Interviewer: What surface does this minibinder cover?

Designer: It lies across a mostly helical face of its target, a phage protein, where aromatic and other nonpolar side chains sit among charged ones, many of them acidic. The binder meets that face with two helices. All structures and outcomes here come from computation, and no affinity is measured.

Interviewer: The target sequence is: MSQKKVFTSEQAKEIGRMLGVSWKKFDIEQFRMGLDVELEHGTCDSHTNVTGDDGFVTGKIALAHLNEFPDYYTRLEKMEEEAEAFWEGK

The starting binder is: SPEEEQARFYIGFLERRGQHIIRFAFDQARDRGGSEEEARAAVQLARNNFEKTSRRTRLLFEQFLEEAAQ

Predicted structure:
Amino acid sequence: MSQKKVFTSEQAKEIGRMLGVSWKKFDIEQFRMGLDVELEHGTCDSHTNVTGDDGFVTGKIALAHLNEFPDYYTRLEKMEEEAEAFWEGK
Amino acid sequence: SPEEEQARFYIGFLERRGQHIIRFAFDQARDRGGSEEEARAAVQLARNNFEKTSRRTRLLFEQFLEEAAQ
Repeated sequence: MSQKKVFTSEQAKEIGRMLGVSWKKFDIEQFRMGLDVELEHGTCDSHTNVTGDDGFVTGKIALAHLNEFPDYYTRLEKMEEEAEAFWEGK
Repeated sequence: SPEEEQARFYIGFLERRGQHIIRFAFDQARDRGGSEEEARAAVQLARNNFEKTSRRTRLLFEQFLEEAAQ
């Protein structure tokens, strides 16, 4: 999964702080990746696209996923790479 | 086999991801002041988009499992 980088590590840290993230369960980079990933997916509906709190809402989504797996976004990337490898090997 | 277990894991992972995205589409619409009807419309659009964008990945793992069962 290729993703355009939108959020910096400093922005991710601030959003995580607002959400009460301790960074002991997962790496800041996982959360930063999640912000980028979920912003793109969370804007698929033009009627719910731009919000005043895109970072905060996006952060809540990313946090929920990282609470399921602390390396969630690494797993997501690997899943897509493996799916493409199967396809190319056909 | 390990590969079959991994494919089943990824199918489940993708299903749970979609359910989560859809739930947050509802919540986002309500947080923006939308009615319940508007939130349900946002859910339907998010569901359709997730199904479209995840279909190839899901089908590749499903096809792998079908071939492995033969």

Each candidate alters the baseline, meaning the best binder so far. What happens with F24A, in the binder's first helix?

Designer: It is predicted to boost binding. Phe24 lies against the target's Lys60 and Ile61, while alanine reaches only Ile61. Nearby, binder His20 gains a hydrogen bond to target Glu68, and binder Asp31 a salt bridge to target Lys60. Removing the bulky ring may let the helix settle more comfortably. F24A enters the baseline.

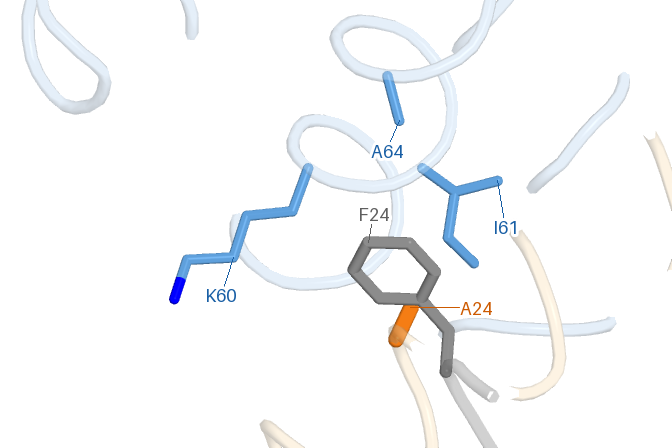
F24A beside Lys60, Ile61 and Ala64, with the old side chain gray, the new one orange and the target's residues blue. In every panel, a dashed line is a polar contact in that particular model; a bond that most other predictions lack is treated as absent in the text.

Interviewer: What about Y10N, earlier in that helix?

Designer: This replacement is predicted to be neutral. Tyr10 touches the target's Met79 and Glu82 and hydrogen-bonds to the latter, whereas asparagine keeps just the Met79 contact. Contacts elsewhere are both gained and lost, perhaps balancing out. The baseline keeps tyrosine.

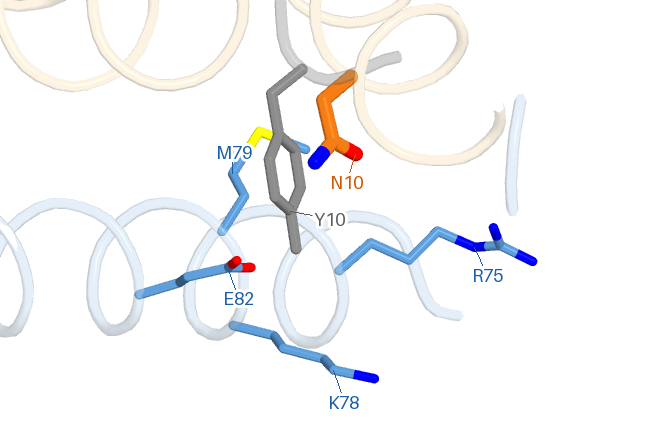
Y10N with target Arg75, Lys78, Met79 and Glu82.

Interviewer: And I21L together with R32A?

Designer: Affinity is expected to stay about the same, so neither is kept. Ile21 rests on target His41, while leucine only grazes target Glu38, Ile61 and His65. Alanine gives up Arg32's salt bridge to target Asp53, and binder His20 loses its bond to target Glu68. These interactions seem dispensable, although the replacements could mask each other's effects.

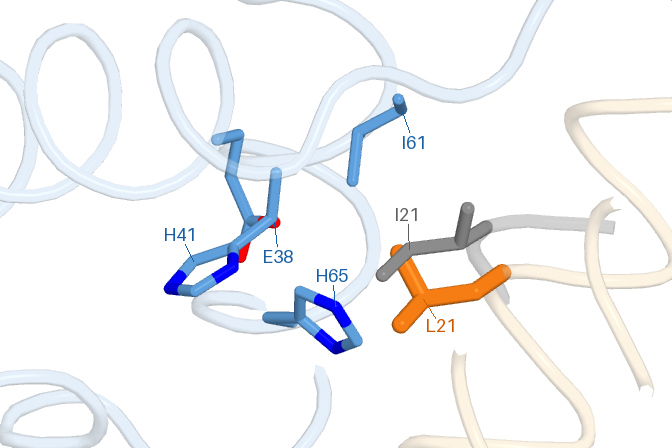
I21L among target Glu38, His41, Ile61 and His65.

Interviewer: How does the candidate with R16D and F61D, one in each helix, fare?

Designer: It is expected to be a far weaker binder. In the baseline, Arg16 pairs with target Glu68, and Phe61 covers target Met79 and Ala83. The candidate has no reliably modelled placement, so its contacts are unknown. Aspartate could be repelled by the glutamate or be costly to bury against the nonpolar patch, and the blame cannot be divided. Both are dropped.

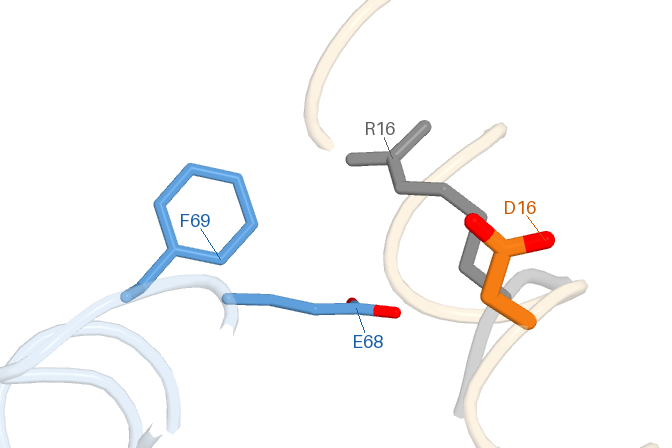
R16D near target Glu68 and Phe69.

Interviewer: What does R17N do by itself?

Designer: It is predicted to diminish binding sharply. From the first helix, Arg17 forms a salt bridge with target Glu38, hydrogen-bonds to target His65 and Tyr72, and leans on His65 and Leu76. With asparagine, no dependable bound arrangement emerges. A short, neutral amide probably lacks the reach and charge to join those partners, so arginine stays.

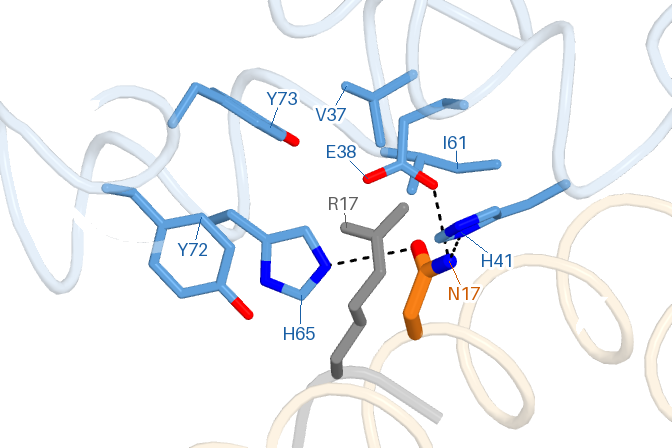
R17N with surrounding target residues, including Glu38, His65 and Tyr72.

Interviewer: The binder has its own Glu38. What about E38A there?

Designer: The predicted effect is neutral. Neither side chain at this second-helix position makes lasting contact with the target. The bond from binder His20 to target Glu68 disappears, again without apparent cost. The baseline is unchanged.

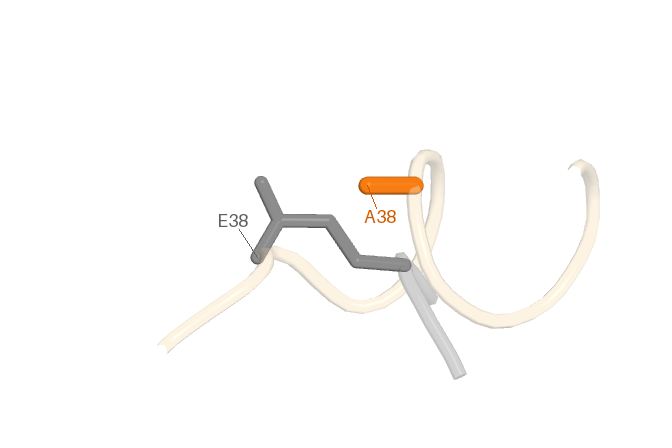
E38A on the binder, with no target residue close enough to draw.

Interviewer: And replacing that histidine, with H20V?

Designer: That is expected to enhance affinity. His20 sits against target Ala64 and His65 and bonds to Glu68, while valine nestles against Ile61 and His65. Binder Arg32 also gains a salt bridge to target Asp54, as binder Asp31 loses its bridge to Lys60. A compact nonpolar group may suit this spot because it sheds water more cheaply than histidine. Val20 is carried forward.

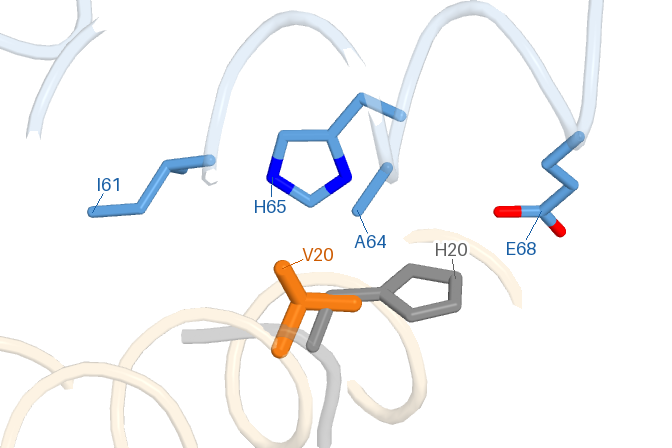
H20V facing target Ile61, Ala64, His65 and Glu68.

Interviewer: What comes of V20Q combined with R56W?

Designer: The pair is predicted to be strongly deleterious and is set aside. Glutamine keeps valine's contact with target His65 but loses Ile61. On the second helix, tryptophan lies against target Trp87, as Arg56 does. A polar group at position 20 or a bulky ring at 56 could be responsible, but these modest contact changes do not explain so large a drop.

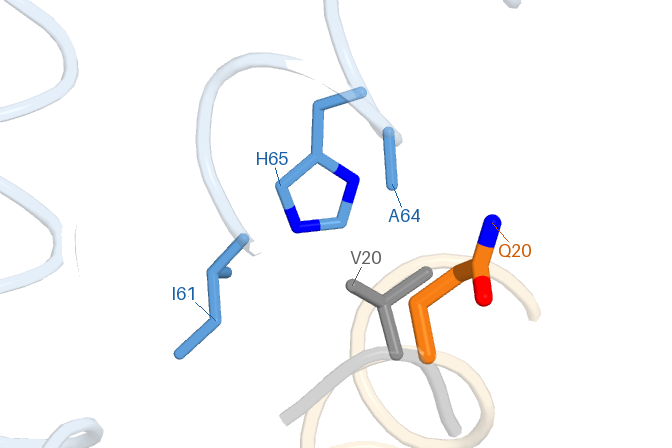
V20Q beside target Ile61, Ala64 and His65.

Interviewer: How about R16E with R56I?

Designer: Together they are expected to reduce affinity greatly. Glutamate turns the salt bridge with target Glu68 into a close approach of negative charges. Isoleucine loses Arg56's hold on target Trp87, and binder Phe13 slips off target Met79. Repulsion is a plausible cause, though its share is not isolated. Neither replacement is adopted.

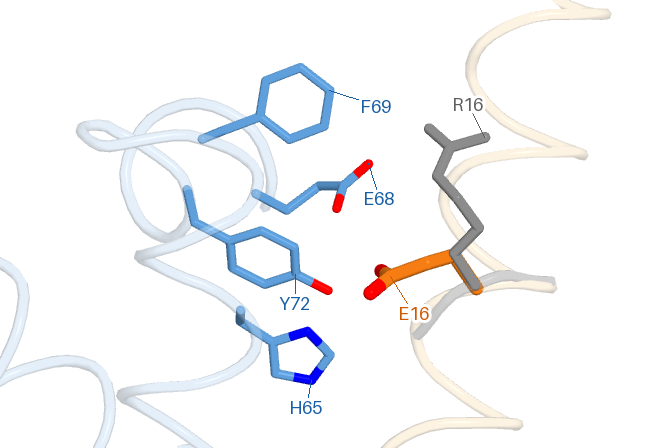
R16E with target His65, Glu68, Phe69 and Tyr72.

Interviewer: And R16N alone?

Designer: It is predicted to diminish binding. Asparagine still hydrogen-bonds to target Glu68, but the salt bridge is gone, as is the one between binder Arg32 and target Asp54. This suggests that positive charge matters at position 16, consistent with the larger losses in both candidates that place an acid there. Arg16 remains.

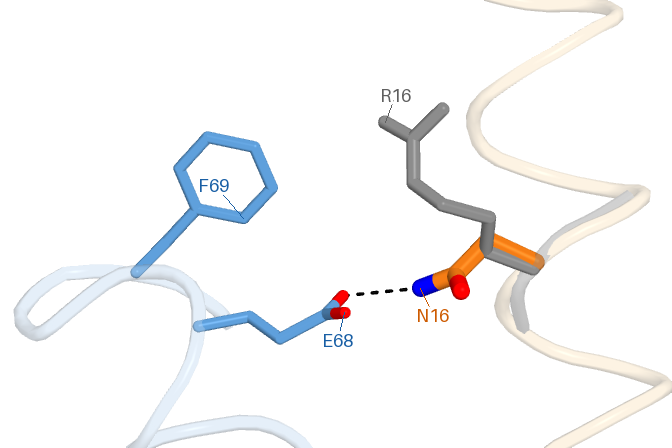
R16N next to target Glu68 and Phe69.

Interviewer: What happens with T57R, in the second helix?

Designer: This candidate is expected to be a weaker binder. Thr57 touches target Met79, whereas arginine lies along target Glu80 and Ala83 and forms a salt bridge with Glu80. Meanwhile, binder Phe13 loses Met79, and binder Arg32 loses its pairing with target Asp54. The new bridge apparently cannot make up for the disturbed packing, so threonine stays.

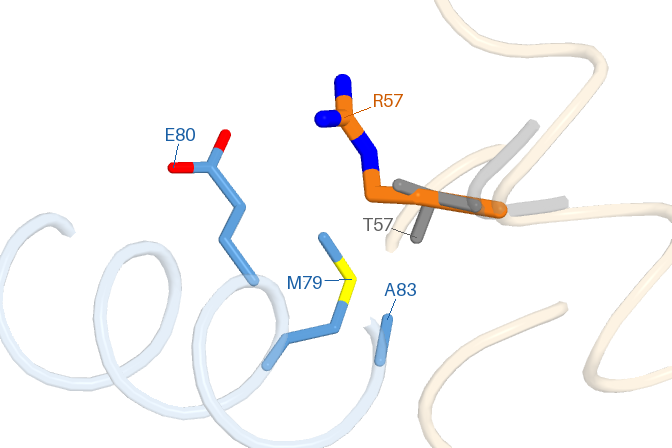
T57R near target Met79, Glu80 and Ala83.

Interviewer: What about Y10N paired with L60A?

Designer: The combination is predicted to be beneficial, and both join the baseline. Asn10 loses tyrosine's packing against target Glu82 but keeps the hydrogen bond and the Met79 contact. Leu60 touches target Ala83 and Trp87, and the smaller alanine reaches Phe86 too. Binder Arg56 gains a salt bridge to target Glu84 and a backbone hydrogen bond with Trp87, while binder Thr57 shifts from Met79 to Ala83. Less bulk may let the second helix sit closer. The neutral result for Y10N hints at L60A, but it comes from a different baseline, so the credit stays with the pair.

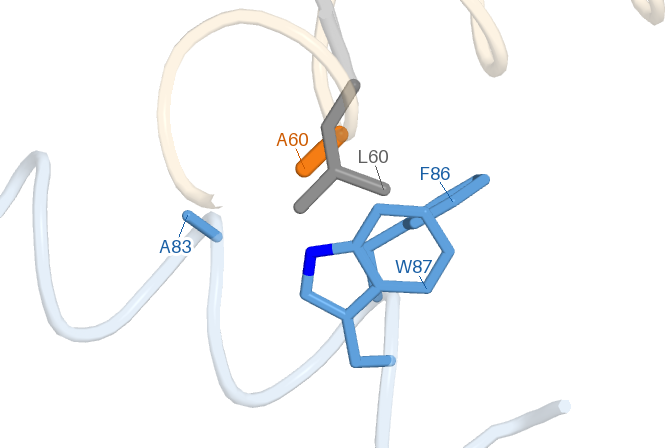
L60A against target Ala83, Phe86 and Trp87.

Interviewer: How does E67L, near the binder's C-terminus, compare?

Designer: Predicted binding is essentially unchanged. Leucine trades Glu67's salt bridge with target Lys90 for contact with target Phe86, and binder Gln63 picks up a hydrogen bond to Lys90. The exchange seems even, and the baseline keeps glutamate.

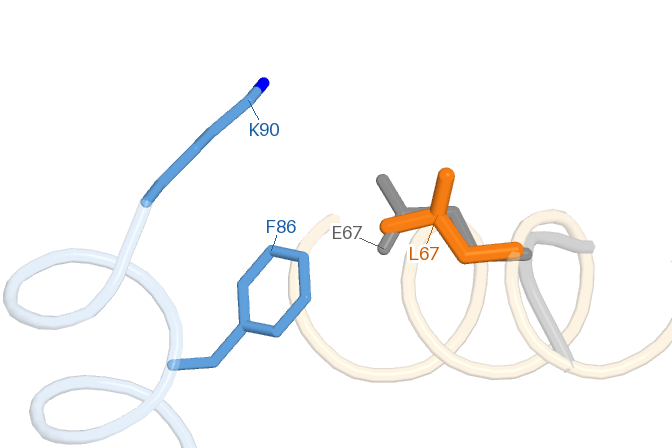
E67L beside target Phe86 and Lys90.

Interviewer: And A60W?

Designer: It is expected to reduce affinity. Tryptophan retains alanine's contacts with target Ala83 and Phe86 but loses Trp87. Binder Thr57 regains target Met79, yet binder Phe61 comes away from target Glu82 and Ala83, and binder Asn10 loses its bond to Glu82. The large ring probably props the helices apart, which fits a preference for something small here. Ala60 stays.

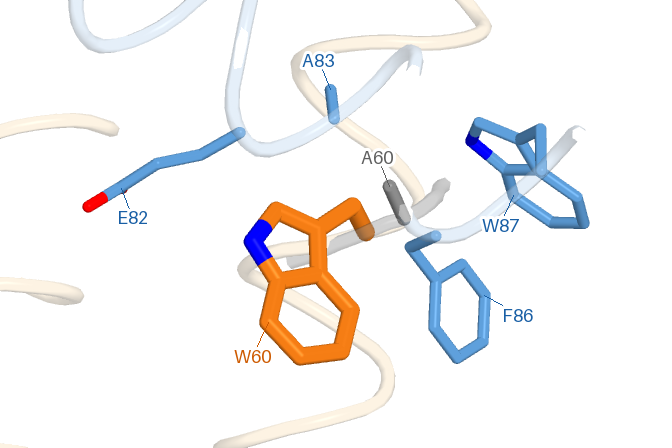
A60W with target Glu82, Ala83, Phe86 and Trp87.

Interviewer: What does the charge reversal E67R do?

Designer: It is predicted to be neutral and is not kept. The salt bridge to target Lys90 gives way to neighboring positive charges, but arginine also rests against target Phe86 and Lys90. That packing may offset the repulsion, or water may screen the charges at this edge of the interface.

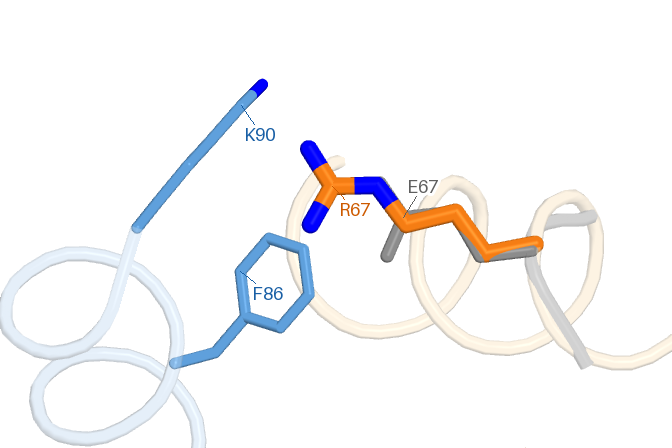
E67R near target Phe86 and Lys90.

Interviewer: What about R56K?

Designer: This candidate is expected to bind about as well as the baseline. Lysine loses the salt bridge to target Glu84 while preserving the packing and backbone hydrogen bond with target Trp87. The Trp87 interactions therefore seem to matter more than the bridge. Arg56 is retained.

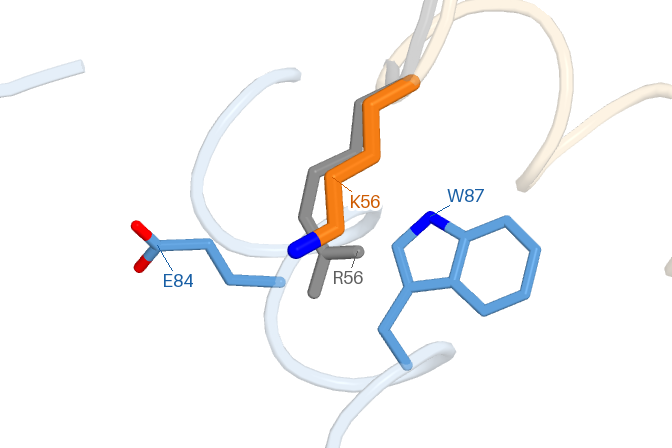
R56K alongside target Glu84 and Trp87.

Interviewer: How does R17L fare?

Designer: It is predicted to be severely deleterious. Arginine's salt bridge to target Glu38 and its hydrogen bonds vanish, and leucine merely brushes target His41, His65, Tyr72 and Leu76. Binder Phe9 also loses target Phe69. Since neither a polar amide nor a nonpolar chain substitutes, the site probably needs arginine's combination of length, charge and hydrogen-bond donors. The baseline stands.

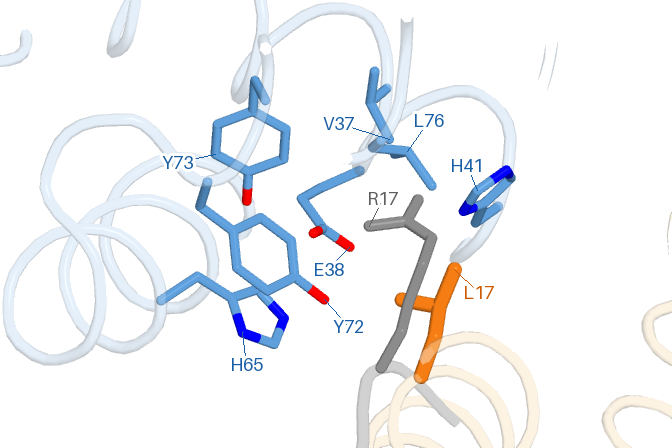
R17L among target residues including Glu38, His41, His65, Tyr72 and Leu76.

Interviewer: And V20I together with R56K?

Designer: No clear change in affinity is predicted, so neither is adopted. Valine touches target His65 in this baseline, and isoleucine adds Ala64. Lysine again keeps target Trp87 and loses Glu84. Because R56K alone is neutral on the same baseline, position 20 appears to accept a slightly larger branched side chain.

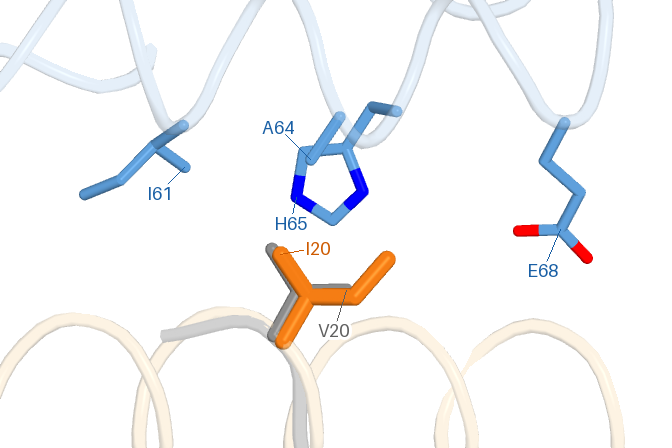
V20I facing target Ile61, Ala64, His65 and Glu68.

Interviewer: Which design comes out best overall?

Designer: The one carrying F24A, H20V, Y10N and L60A, which is expected to be a far stronger binder than the start and has a confidently modelled interface.

Its sequence is: SPEEEQARFNIGFLERRGQVIIRAAFDQARDRGGSEEEARAAVQLARNNFEKTSRRTRLAFEQFLEEAAQ

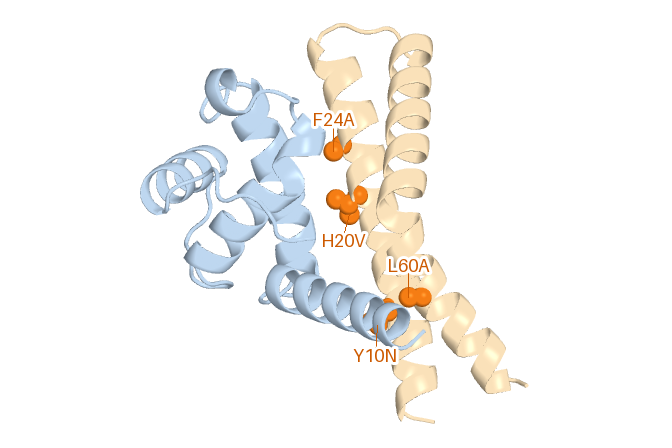
The whole final complex, with the target pale blue, the binder pale orange and the side chains changed by Y10N, H20V, F24A and L60A as orange spheres.

Interviewer: So what does this target want from a binder?

Designer: The predictions most clearly favor arginine at binder position 17, reaching target Glu38, His65 and Tyr72, and a positive side chain at 16, opposite target Glu68. Aromatic packing accompanies these, with binder Phe9 and Phe13 around target Phe69, and binder Phe61 and Phe64 along the stretch from target Met79 to Phe86, though no candidate tests those rings individually.

Where the helices come close, the predictions favor modest size: valine or isoleucine at binder position 20, alanine at 24, threonine over arginine at 57, and alanine at 60, whose gain comes alongside Asn10. Binder position 56 suits arginine or lysine lying against target Trp87, while binder positions 38 and 67 tolerate the replacements tried.

They disfavor removing the positive charge at 16 or 17, crowding 57 or 60, and probably placing an acid opposite target Glu68. Beyond Arg16 and Arg17, a snug fit appears to do more for predicted binding than an extra salt bridge.